Varying a helical minibinder against a Uma2 family endonuclease

The target is a Uma2 family endonuclease from Asanoa, or possibly one domain of it, with a restriction endonuclease fold. The binder is a 64-residue minibinder. Every structure and binding outcome described here is computed, not measured.

Target sequence: MTTPYSVDALFDMPDDGNRREIFNGSLLVTPPPPLPHAVATANLRDRLYDQAPRHLRVVEGVGVYANEHNYFIPDLVVLPQEVLKGNAPGARPYETLLVVEVVSPSNASNDLVIKRDYYARFKIPEYWIADRRDQSLTILHLGNDDRYADRAVLHPGDVWRSNFPFPLRIDPAEIF

Starting design: NEEEDLEMQIKLTKKYISWLPEDFKDKVKRHSDVTEEDYEAFIKDVKELIELLENHIKKYKAAQ

Predicted starting complex, target first:
Amino acid sequence: MTTPYSVDALFDMPDDGNRREIFNGSLLVTPPPPLPHAVATANLRDRLYDQAPRHLRVVEGVGVYANEHNYFIPDLVVLPQEVLKGNAPGARPYETLLVVEVVSPSNASNDLVIKRDYYARFKIPEYWIADRRDQSLTILHLGNDDRYADRAVLHPGDVWRSNFPFPLRIDPAEIF
Amino acid sequence: NEEEDLEMQIKLTKKYISWLPEDFKDKVKRHSDVTEEDYEAFIKDVKELIELLENHIKKYKAAQ
């Protein structure tokens, strides 16, 4: 049995530019995303930021610190501005309203299945998957059974009107 | 502790509702595409989230 990784051990590692996440003590290391991934992330962030109320922030690459052995870095996080005034190494899951993952052909889709389970386990209210493989945007809401339920799957030309995490409109054509 | 995390989440979610009347008025000044109906639907969704979290606390306590 290997020793589970902790957030403290993670922050003692050298900064080599890689993304380091911890899932129940297991370390996942991923390289920096390719340019199309970063562009899709920025486009979605811009659409959310333009529509967000002033007490919410839409941030890229913020750590989500669930506990000592669970640390995630979603591509985007929507959270209250007051959370960002602290010195914490990341936001708590209960401080987040929405997390977004951008999937590209180079990503392992198994990691996204795992993230779907873990985000629901820690009660993150809303999870969006922006999938560059088919240019889809999947909207997931937390259900009573500790699992996400698909609210919608959208493709370019479909205008989604969401009420949560704030009133907004989005078309995947604006992302991809 | 899961119960404490859920209680904090409920508290922050209720606090978020308390800011919305002011934010909505300010956003209408800046953007005309958000209606009172959108705002009302959002309040309903946030209240449903609070109920979901309260149900999770009940399940957690029942399993103790």

The starting design lays two helices, joined by a loop, against the target. On helix 1, binder D5, M8, Q9 and L12 gather around target Y94, while Y16 rests on target H55, L56 and L97. Farther along, acidic binder residues meet target R54 and H55. On helix 2, binder F42, V46 and L49 cover the largely nonpolar target loop from N163 to P167, and L52 and H56 reach the target's L142 to D146 segment.

Each mutant is made from, and compared with, the template, meaning the best design so far. The starting design is the first template.

1. E2D leaves the modelled interaction about as strong as before. Near the start of helix 1, E2 forms a salt bridge with target K123. Aspartate has the same charge but is one methylene shorter, and it finds no lasting partner. The bridge therefore seems to contribute little, and the template stays.

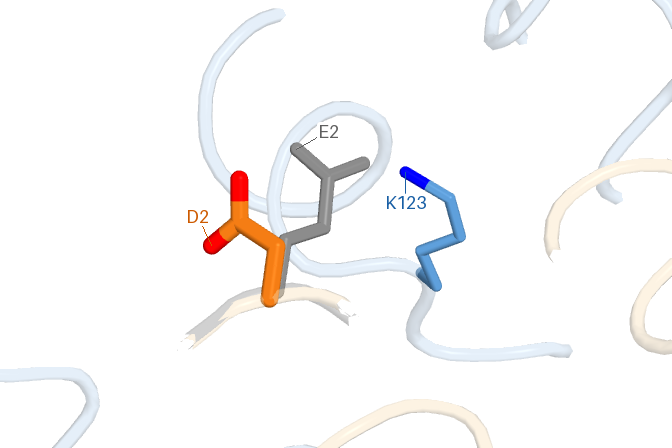
E2D beside target K123, with the old side chain gray, the new one orange and the target's residues blue. Throughout, dashed lines are the polar contacts of just the one model drawn; only those that persist from model to model count as bonds in the text.

2. The mutant with E22D and A41L is neither a better nor a poorer predicted binder. Shortening E22 on helix 1 removes its salt bridge with target R54, while leucine at position 41 on helix 2 leans on target N163 as alanine does. Both effects may be small, or they may cancel. Neither substitution is kept.

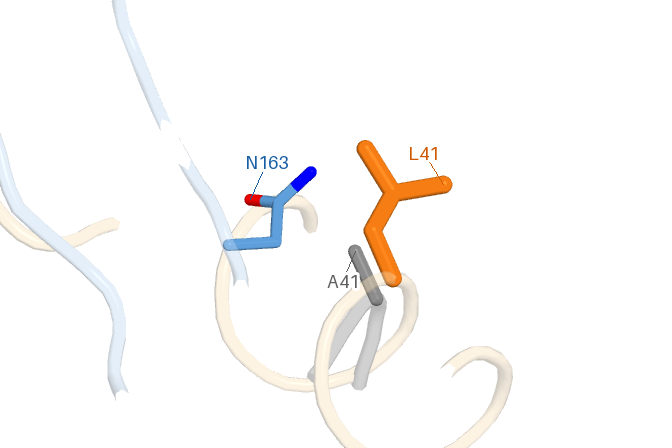
A41L next to target N163.

3. Together, Q9H and L20Q are predicted to destabilize the complex severely. In the template's first helix, Q9 lies against target Y94 and hydrogen-bonds to the backbone of target K123, whereas L20 only grazes target H55. The mutant cannot be placed reliably, so its contacts are unknown. Histidine may fail to reproduce glutamine's hydrogen bond, or a polar residue at 20 may unsettle the binder itself. The template is unchanged.

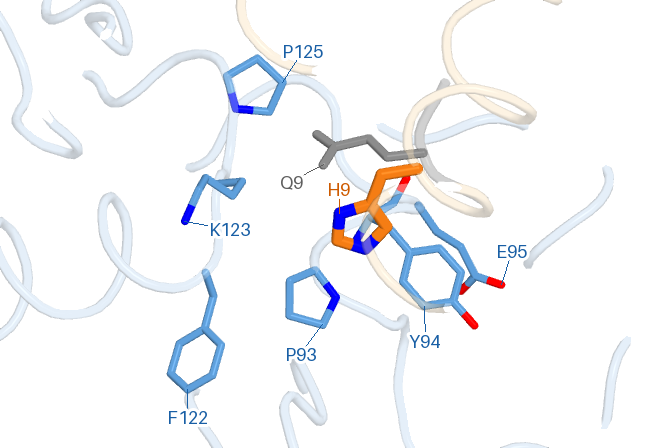
Q9H, with the mutant laid onto the template's pose, among target Y94, E95, K123 and P125.

4. Combining M8E with H56R gives a poorer predicted binder. M8 on helix 1 normally covers target Y94, and H56 on helix 2 touches target K123 and hydrogen-bonds to target D146. Again the model offers no dependable pose. Glutamate may suit the tyrosine ring less than methionine does, and arginine could be repelled by the lysine, but these possibilities cannot be separated. Both substitutions are dropped.

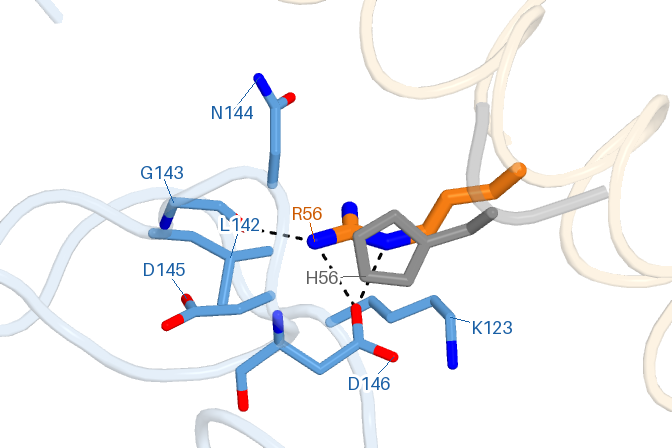
H56R with target K123 and the L142 to D146 segment.

5. With D45E, the modelled interaction gets stronger. D45, in helix 2, hardly reaches target N163 and F164, but glutamate forms a salt bridge with target R151. Elsewhere, binder L20 settles against target P53. Since the charge is unchanged, the extra methylene probably helps by carrying the carboxylate within range of the arginine. This mutant becomes the template.

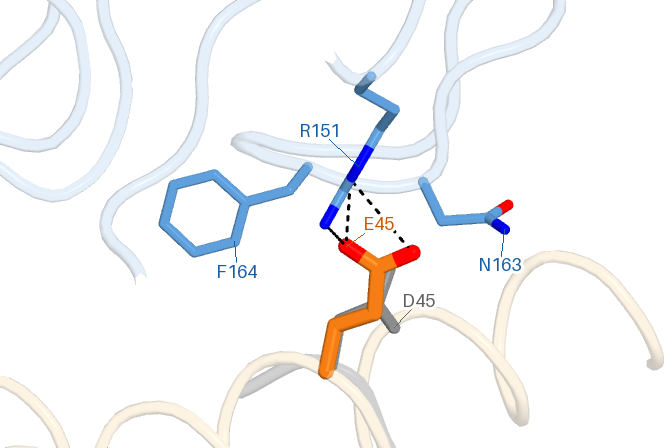
D45E with target R151, N163 and F164.

6. L49K makes a much poorer predicted binder. L49 on helix 2 sits against target P125 and F164, both nonpolar, and the lysine mutant has no trustworthy placement. A likely reason is that a charged amino group would have to shed water here with no acidic partner to compensate. Leucine stays.

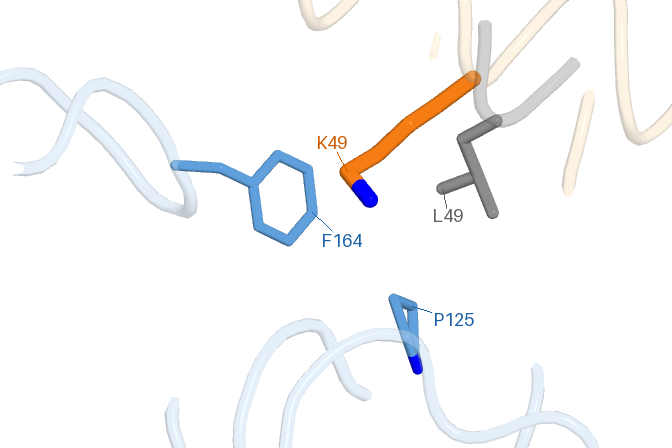
L49K beside target P125 and F164.

7. V34M is predicted to destabilize the complex greatly. Valine and methionine at this loop position both touch target P167. Binder D26 gains contact with target R54, and L20 loses contact with target P53. These modest shifts do not explain so large an effect, though the loop's shape may depend on a compact, branched side chain. The template keeps V34.

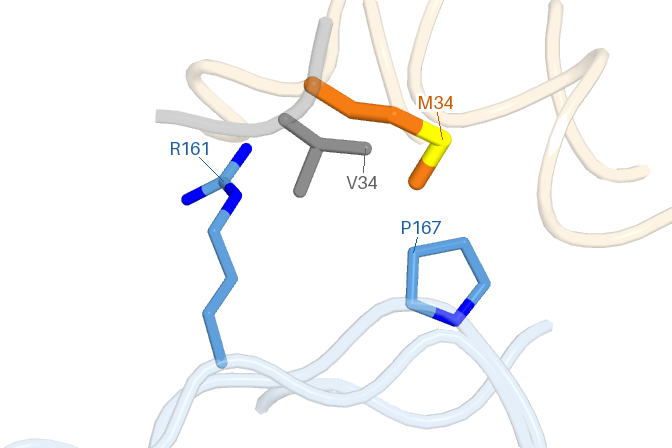
V34M near target R161 and P167.

8. After F42I, predicted binding is essentially unchanged. F42 on helix 2 spans target N163, P165, F166 and P167, and isoleucine retains all but P165. Binder Y39 picks up target P167 and D26 forms a salt bridge with target R54, while binder L20, F24 and K27 lose packing contacts. An aromatic ring appears dispensable here, but with no gain, F42 remains.

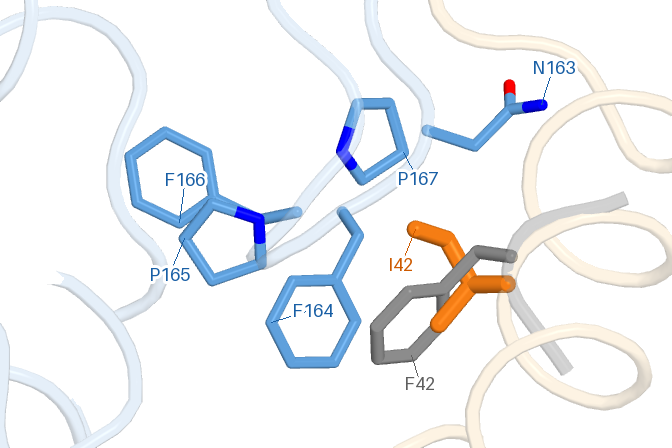
F42I against the target loop from N163 to P167.

9. The modelled interaction gets much weaker with L52Q. Leucine on helix 2 lies across target L142, G143 and N144, whereas glutamine touches only N144. Binder K59 also loses its hydrogen bond to that residue's backbone, and binder L20 and F24 lose contacts, although D26 engages target R54. A polar amide probably cannot replace leucine's cover of target L142. The substitution is set aside.

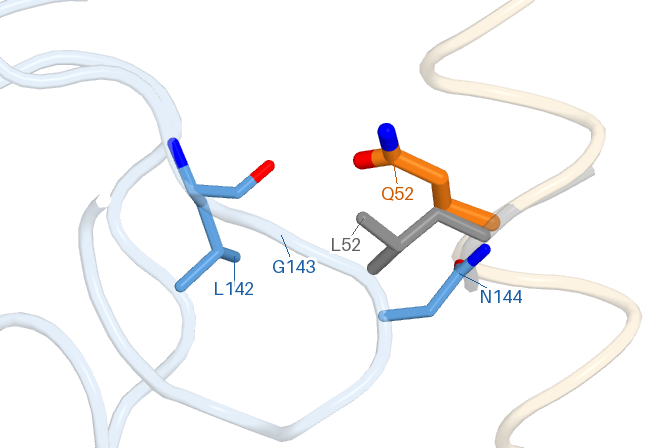
L52Q with target L142, G143 and N144.

10. Pairing K27L with H56F is predicted to stabilize the complex. On helix 1, position 27 exchanges packing and a backbone hydrogen bond at target Q51 for nonpolar contact with target P53. On helix 2, phenylalanine gives up histidine's hydrogen bond to target D146 but spreads over target K123, L142, N144 and D146. Binder D26 and R30 gain polar contacts with target R54 and D50, respectively, while binder L20 and F24 lose packing. Nonpolar contact plausibly outweighs the lost hydrogen bonds, though neither substitution can be credited alone. Both enter the template.

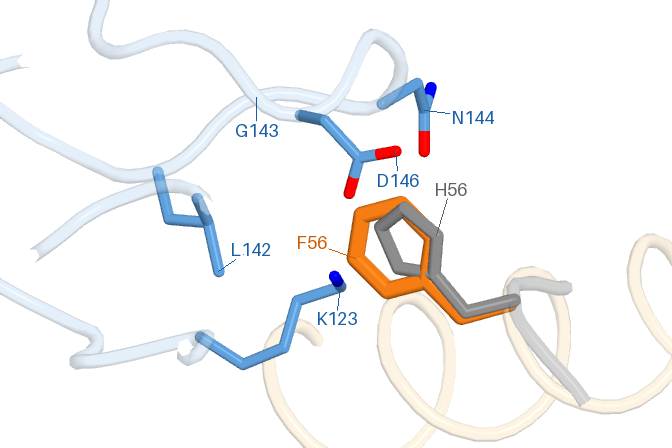
H56F among target K123, L142, N144 and D146.

11. The mutant carrying L6Y and R30D is a far poorer predicted binder. Early in helix 1, tyrosine keeps leucine's contact with target K123 and adds a hydrogen bond. At the other end, R30 hydrogen-bonds to the backbone of target D50 and A52, whereas aspartate holds no steady contact. Aspartate cannot donate such bonds and may be repelled by target D50, making it the likelier cause, though the tyrosine may contribute. Neither is carried forward.

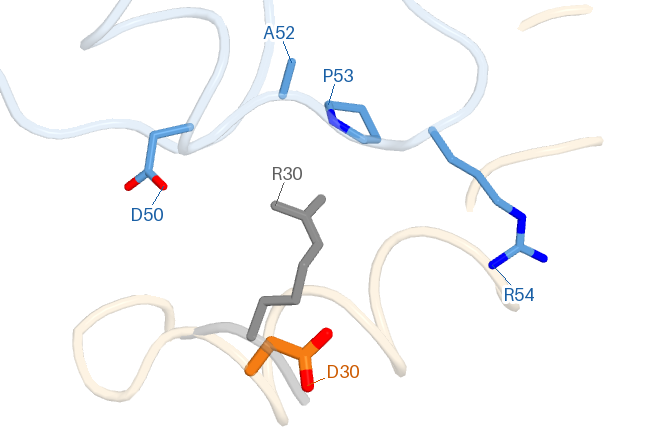
R30D near target D50, A52, P53 and R54.

12. L49W with L52S leaves the predicted stability of the complex about level. Tryptophan keeps the contacts with target P125 and F164 and extends to target L142. One helical turn away, serine lets go of target L142 and G143 and hydrogen-bonds to N144. Given the cost of L52Q, the large ring may be compensating by taking over target L142, although serine is not tested alone. The template retains both leucines.

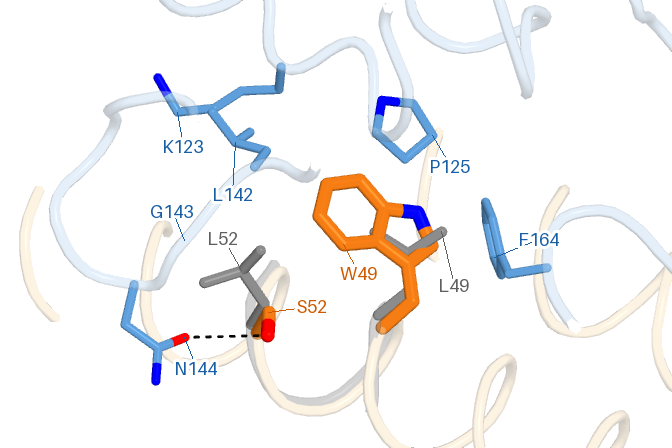
L49W and L52S with target P125, L142, N144 and F164.

13. V46H yields a better predicted binder. Valine on helix 2 touches only target F164. Histidine keeps that contact, reaches target L97 and hydrogen-bonds to the backbone of target P165. Binder Y16 surrenders those same two interactions and moves against target H55, which also gains contacts from binder E22 and D23. Histidine seems to suit this site because its ring can both pack and hydrogen-bond, and the adjustment along helix 1 may help too. H46 joins the template.

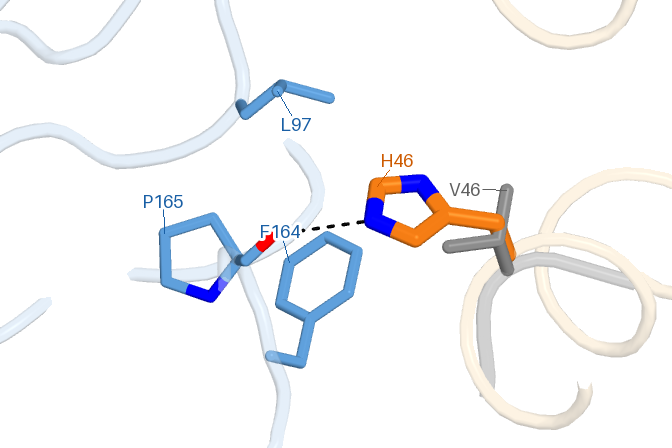
V46H with target L97, F164 and P165.

14. L52P sharply weakens the modelled interaction. Leucine's contacts with target L142 and N144 disappear, and proline makes no lasting ones. Binder F56 also leaves target L142, and K59 loses its hydrogen bond to the backbone of target N144. Proline lacks the amide hydrogen that a helix relies on, so it probably distorts this end of helix 2. L52 is retained.

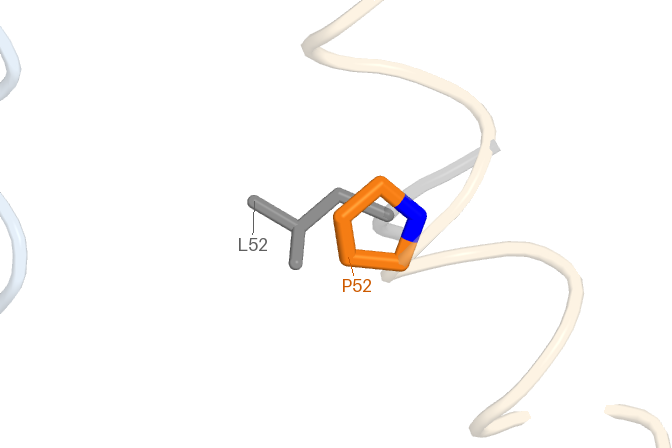
L52P, with the template binder laid onto the mutant's pose.

15. F42L is predicted neither to stabilize nor to destabilize the complex appreciably. Phenylalanine in this template touches target F166 and P167, while leucine touches target N163 and P167. Binder W19 and D33 gain contacts as several with target H55 are lost. As with isoleucine, another sizeable nonpolar side chain appears sufficient. The template does not change.

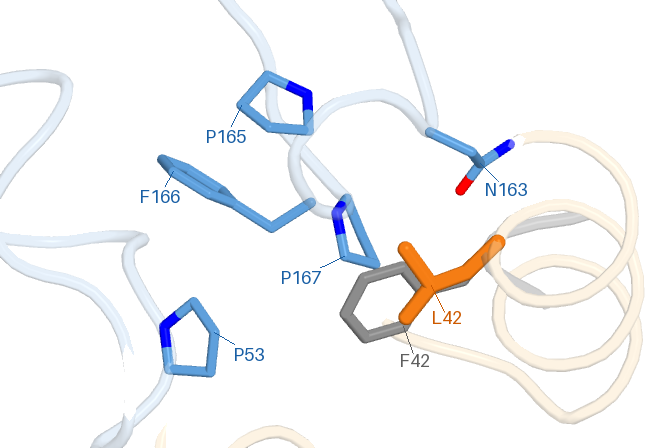
F42L among target N163, P165, F166 and P167.

16. With D23M and H31S, the modelled interaction becomes far weaker. D23 on helix 1 hydrogen-bonds to both the side chain and backbone of target H55. Methionine keeps the packing with target P53 and H55 and adds target L56, but forms neither bond. In the binder's loop, serine loses the packing and backbone hydrogen bond that H31 makes with target D50. The missing polar contacts probably explain the decline, though each position's share is unknown. Neither substitution is adopted.

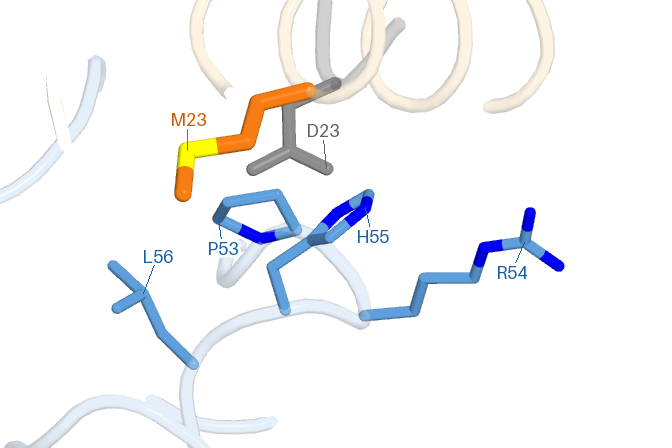
D23M with target P53, R54, H55 and L56.

The best design overall is mutant 13, which carries K27L, D45E, V46H and H56F. It is a far better predicted binder than the starting design, and its interface is modelled with confidence.

Final design: NEEEDLEMQIKLTKKYISWLPEDFKDLVKRHSDVTEEDYEAFIKEHKELIELLENFIKKYKAAQ

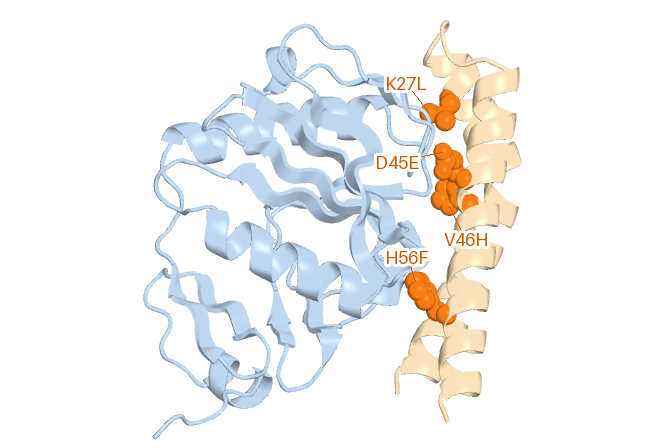
The whole final complex, with the target pale blue, the binder pale orange and the side chains that differ from the start as orange spheres.

Against this target, the predictions favor a largely nonpolar face on helix 2. Position 42 accepts phenylalanine, isoleucine or leucine against target P167. L49 covers target P125 and F164, while L52 and F56 cover target L142, and serine at 52 is tolerated in the company of W49. Polar residues are favored where they reach a partner: E45 with target R151, and H46 with the backbone of target P165.

On helix 1 and the loop, the favored arrangement keeps M8, Q9 and L12 around target Y94, places L27 on target P53, and uses D23, R30 and H31 to hydrogen-bond to the target backbone between D50 and H55. Support for these choices, as for F56, comes from modelled contacts and paired substitutions only. The salt bridges of binder E2 and E22 seem to matter little. The predictions argue against lysine at 49, glutamine or proline at 52, and methionine at 34, and they suggest caution about giving up hydrogen bonds to target D50, A52 and H55.